Design review of a minibinder against a ComF family protein

The target was a ComF family protein from Aminicella lysinilytica, or possibly one domain of it.

Target sequence: MLRCAEYGIYERTLIFSLKYNGKKYIARDIAAMMKDRLALAGVDYDVIVPVPMNHDKEQTRGFNQTSLIGKYLAKATGKDFSPGALRRTKNTAPMRGLSPTEREINVRGCFVADEKCREKLRGRRVLLLDDFYTTGATALECYRAMTPDEPADVIFIAFAAKY

Starting binder sequence: MIYIAWFKSKLRDRLVARFFPDADLRDVEFLGVDPNDDGSVTLTLVLKSGEVLVRRVTREEYDAAR

Here is the predicted structure of the unmutated complex.
């Protein structure tokens, strides 16, 4: 697939630098790229919801990179930002080496919508944001968890490399 | 690579009906959108069965369907 080759090395370097070096200005650059891509795709949204980070990983890194990207995107666009709309309920086995079906089972039931945020999402166009995308299993489980909130739209965006 | 996909949207349903007319909307998991460097748009329809259908459309076709 041509797209993977033309993006992979630079985008991976940016994500690695953010994950392991904590460089907040890289998150701003990623948000700017997402803003431009959403505009080019003609995507309309009202509220940005970051995919919750695994708690153990957040403790190790000292920050949540997905939430930071979402914060900068919200600032750049004037859209609402709701980082607490979803919570991760349990840790999962590492995804490495799992088939798409096994990855889907691995994340099943790991996300819950925060009832306090329900009115912020009801009838709204929700942009679900993640920093890394492989099979979409996490995104689908997050989408399913938001169903009781009755959003009008759910759009997913990720800054990712496929291999 | 930045991925954009609709899990739920009236826009998604219009794009599916226009570009994948044989697909039943009840079978759709999500629709991926990838604007290409040459201005065309690659649409990736993922069905609940796991089946994947791909279509590349012109910018004009895409904008008219939005």

All structures and effects described here were computed, and none was measured by experiment.

The first round made two changes to the binder, V52S in its fourth strand and D63E in its second helix. Neither original residue had a steady contact with the target. The pair was predicted to be highly advantageous, and it became the working design. S52 and E63 made no lasting contact either, so the interface did not explain the gain. Glutamate generally suits a helix better than aspartate, which may have helped the fold, but neither change was tried alone.

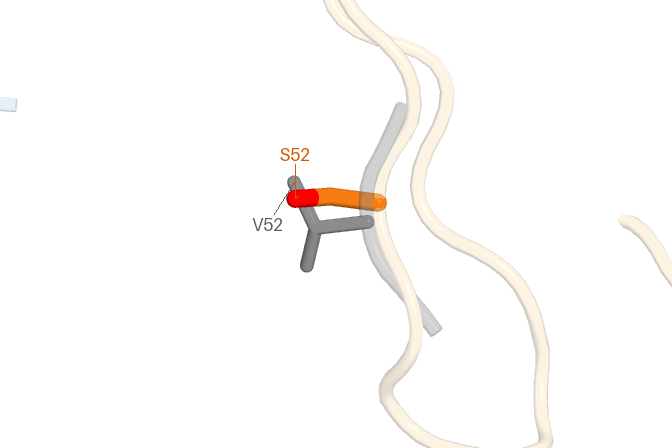
V52S is shown with no target residue close enough to draw, in close-up colours of gray for the old side chain, orange for the new and blue for any target residues. Only one of the repeated predictions is pictured each time, with dashes for its possible hydrogen bonds; the discussion ignores those that don't recur across predictions.

Round two tried D37E at a binder loop position that had no regular contact with the target. It was predicted to be tolerated, with no real gain, and was not kept. The longer side chain only grazed target R3, probably too lightly to matter.

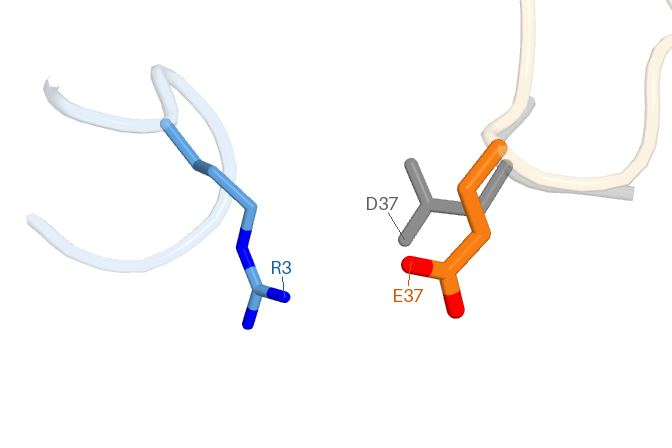
Binder change D37E is shown with target R3.

Round three combined I4S and F7L in the binder's first strand. I4 had packed against target R37, L38 and I157, while F7 lay against target A139, L140, Y143, V154 and F156 and shared backbone hydrogen bonding with V154. Together they were predicted to be tolerated, leaving the working design as it was. S4 only brushed the target, and binder D34 and P35 lost their polar links to target R37. However, L7 kept the backbone bonding and the packing on L140, Y143 and V154, and binder A5 settled against target F156. That remaining nonpolar contact may have been enough.

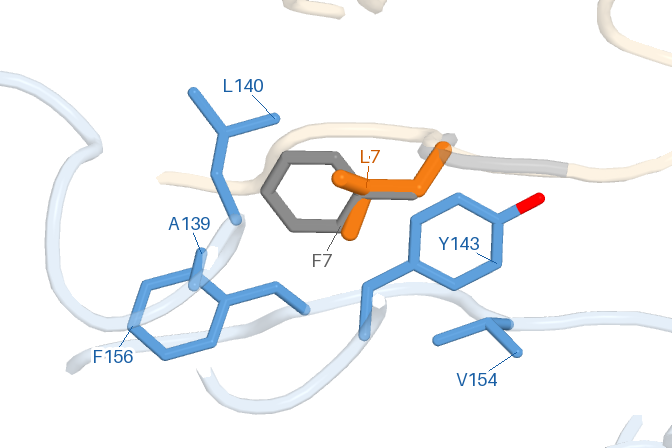
F7L is shown with target A139, L140, Y143, V154 and F156.

In round four, I2V and Y3D altered the start of the same strand. I2 had touched target M33, M34, R37, I157 and F159. Y3 had rested on target Y133 and F156, with its backbone bonded to A158. The prediction was that the pair would be severely damaging. V2 lost M33 but gained a backbone hydrogen bond to R37, and D3 kept only its backbone bond. Replacing a ring with a short, charged group beside aromatic target residues was a plausible cost, though the smaller valine may have contributed.

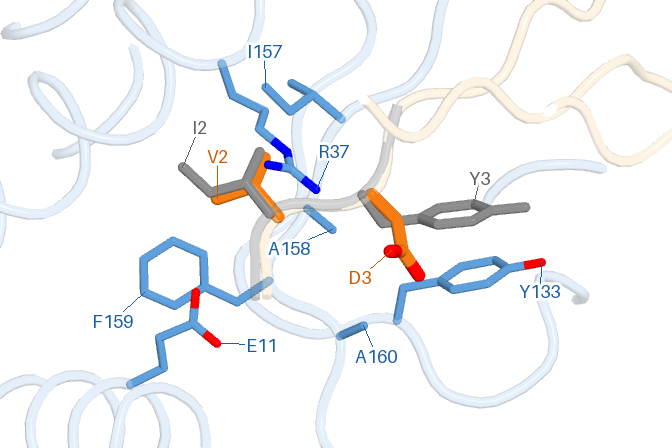
I2V and Y3D are shown with target E11, R37, Y133, I157, A158, F159 and A160.

Round five paired I4Y, at the residue packed against target R37, L38 and I157, with V33I, at a second-strand residue touching target A41. This was predicted to be very damaging. The binder could no longer be placed reliably on the target, so no new contacts could be assigned. Both changes added bulk, and crowding was one possible cause.

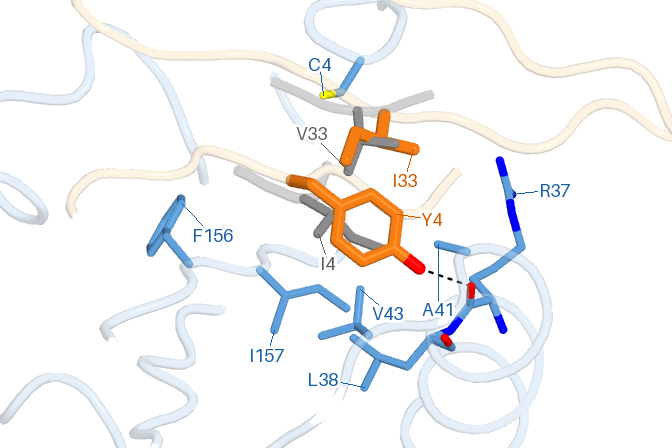
I4Y and V33I are shown with target C4, R37, L38, A41, V43, F156 and I157.

Round six made the single change W6L, where the first-strand tryptophan had lain against target V43 and I155. Leucine was predicted to be advantageous and joined the working design. L6 touched only I155, and binder A5 gained packing on target F156, while binder V33 and R66 lost links to target A41 and G42. The smaller nonpolar side chain may have let the strand sit more snugly against the target.

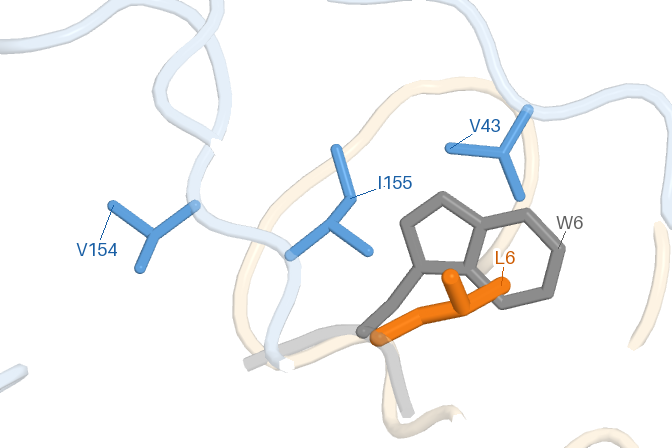
W6L is shown with target V43, V154 and I155.

Round seven brought L11Q in the first helix and Y62V in the second. L11 had packed on target V43, and Y62 had both packed on target A41 and hydrogen-bonded to its backbone. The combination was predicted to be strongly damaging. Q11 traded its packing for a hydrogen bond to the backbone of target G42, and V62 fell out of contact. Several links shifted elsewhere, including a new salt bridge from binder R66 to target D44. The new polar contacts apparently could not make up for the lost nonpolar ones.

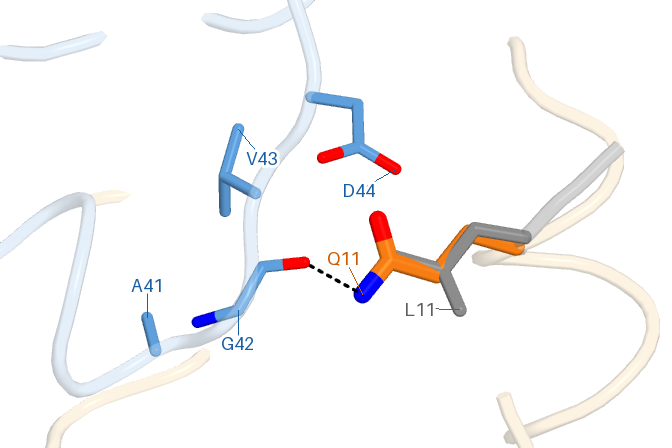
L11Q is shown with target A41, G42, V43 and D44.

Round eight returned to D37E, with the binder's loop aspartate still making no steady contact. Again it was predicted to be tolerated and was left out. E37 also stayed clear of the target, consistent with a position that contributed little.

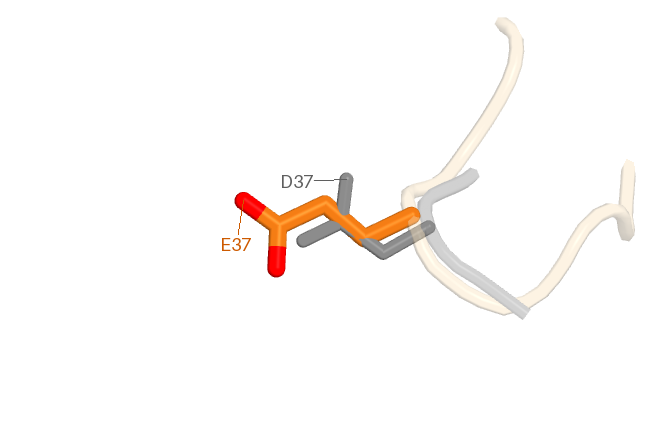
D37E is shown with no target residue near enough to draw.

The ninth round tested M1Q at the binder's first residue, which had been held to target A160 by backbone hydrogen bonding. The change was predicted to be tolerated but was not adopted. Q1 kept that bonding, which probably depended little on the side chain. The salt bridge between binder D34 and target R37 disappeared without evident cost.

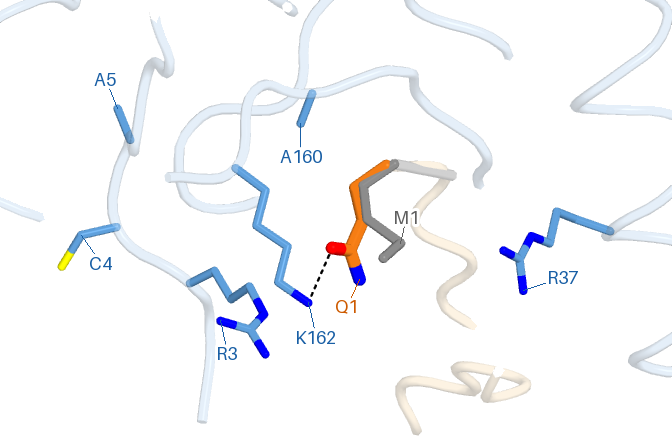
M1Q is shown with target R3, C4, A5, R37, A160 and K162.

Round ten joined Y3H, at the ring resting on target Y133 and F156, with G32A, at a second-strand position without steady target contact. Both together were predicted to be tolerated, and the working design stood. H3 lost F156 but retained Y133 and the backbone bond to A158, while A32 made no contact. Set beside the aspartate of round four, this suggested that a ring at position 3 was useful.

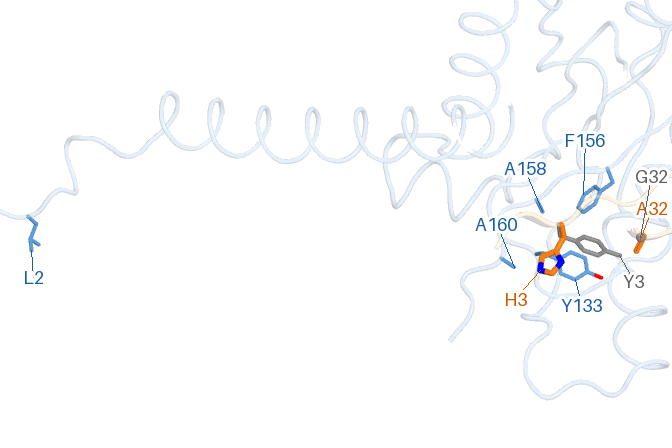
Y3H and G32A are shown with target L2, Y133, F156, A158 and A160.

In round eleven, V54E changed a fourth-strand residue that lay away from the target. The added charge was predicted to be tolerated, without a benefit to carry forward. E54 made no steady contact either, which probably accounted for the neutral result.

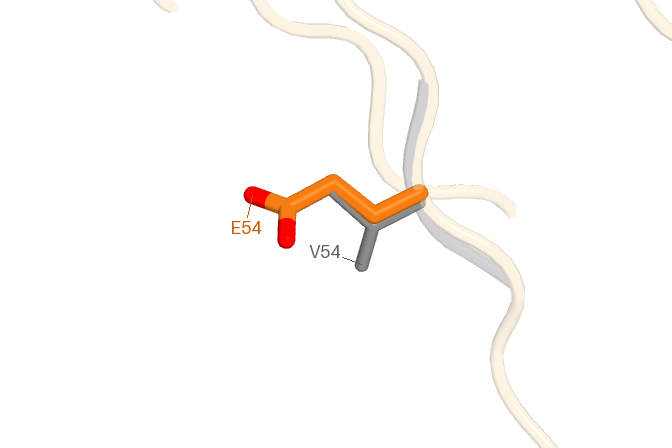
V54E is shown with no target residue within drawing range.

Round twelve made R59N and Y62E in the second helix. Binder R59 and Y62 had packed on target L40 and A41 respectively, each also hydrogen-bonding to its partner's backbone. This pair was predicted to be damaging. Neither replacement stayed in contact, so the helix probably lost its hold on the end of the target helix.

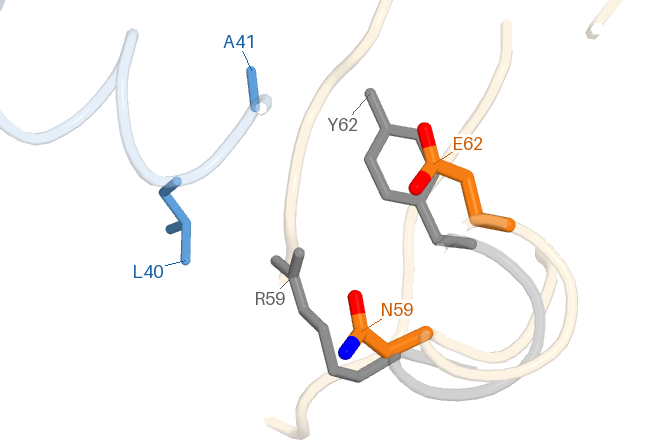
Y62E and R59N are shown with target L40 and A41.

Round thirteen combined K8N with R59F, the latter at the arginine bound to target L40. First-strand K8 had packed on target Y143 and A152, hydrogen-bonded to the backbone of P151 and paired its own backbone with V154. A heavily damaging effect was predicted. N8 kept Y143 and V154 but lost A152 and P151, and F59 still packed on L40 without the hydrogen bond. Long, positively charged side chains seemed suited to reaching these backbone oxygens, although the two losses could not be separated.

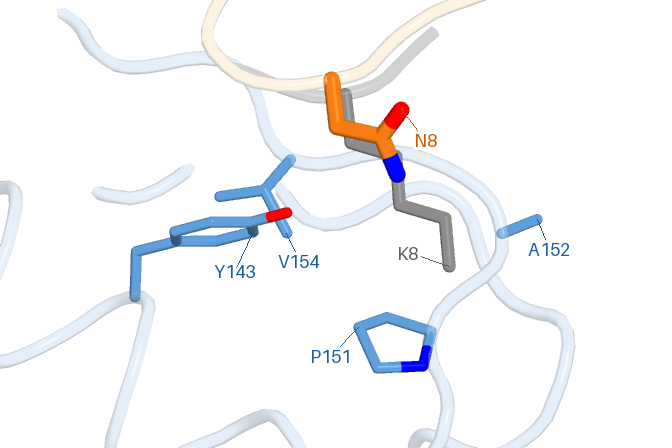
K8N is shown with target Y143, P151, A152 and V154.

For round fourteen, the changes were M1E and I4N. Binder M1 had bonded to target A160 through its backbone, and I4 had packed on target R37, L38 and I157. They were predicted to be very damaging. E1 kept the A160 bond and gained a backbone hydrogen bond to target E11, but also brought its negative charge close to that glutamate. N4 made only glancing contacts. Since Q1 and S4 had appeared in tolerated designs, charge repulsion or a poor fit of asparagine seemed likelier than lost packing alone.

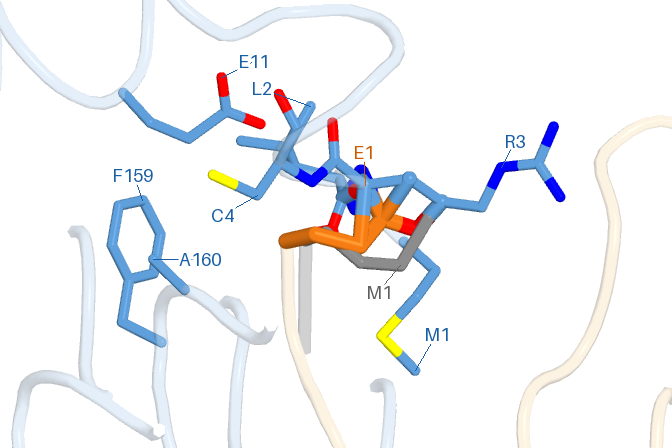
M1E is shown with target M1, L2, R3, C4, E11, F159 and A160.

Round fifteen tried K8V and D34E. K8 had reached target Y143, P151, A152 and V154, and second-strand D34 had formed a salt bridge with target R37. The two were predicted to be damaging. Like asparagine, V8 lost P151 and A152. E34 made no steady contact, though binder D37 took over the bridge to target R37. Because the D34 bridge had been dispensable earlier, the shortened side chain at position 8 was the likelier cause.

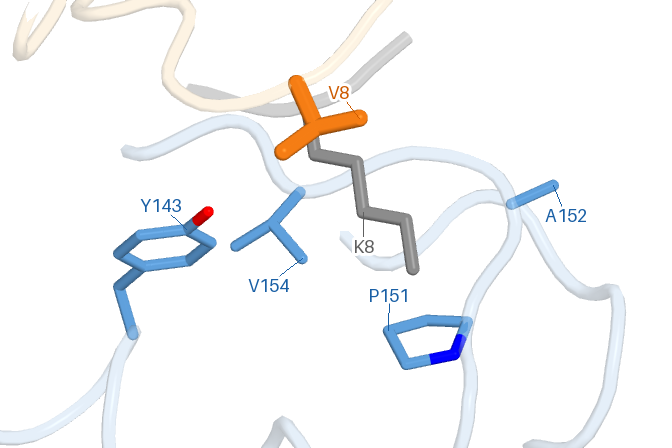
K8V is shown with target Y143, P151, A152 and V154.

Round sixteen made Y62F, removing the hydroxyl from the tyrosine that packed on target A41 and bonded to its backbone. Phenylalanine was predicted to be tolerated, and the working design was retained. F62 kept the packing without the hydrogen bond, and binder V33 regained contact with A41. The ring therefore seemed more important than the hydroxyl.

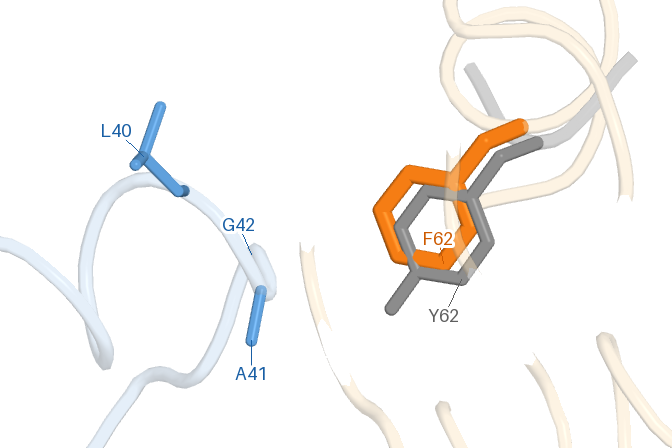
Y62F is shown with target L40, A41 and G42.

The best design overall carried V52S, D63E and W6L. It was predicted to be far better than the start, with a confidently modelled interface.

Final binder sequence: MIYIALFKSKLRDRLVARFFPDADLRDVEFLGVDPNDDGSVTLTLVLKSGESLVRRVTREEYEAAR

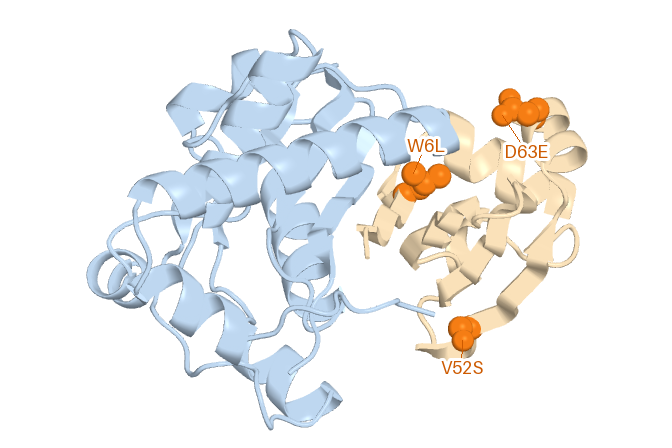
The final complex is shown with the target in pale blue, the binder in pale orange and side chains that differ from the start as orange spheres.

For this target, the predictions favored a first binder strand paired through its backbone with target V154, F156, A158 and A160. Along it, the best design placed isoleucines at positions 2 and 4 against the target's helix and strand, a ring at 3 on Y133, leucine rather than tryptophan at 6, a nonpolar residue at 7 against L140 and Y143, and lysine at 8 reaching P151. Smaller residues at 4 and 7 were tolerated together. Around target L40 to V43, the predictions favored leucine at binder position 11, arginine at 59 and an aromatic ring at 62. Away from the interface, they favored S52 and E63 as a pair.

The changes to avoid, all seen only in pairs, were acidic residues at binder positions 1 and 3, tyrosine or asparagine at 4, shorter side chains at 8, glutamine at 11, asparagine or phenylalanine at 59, and loss of the ring at 62.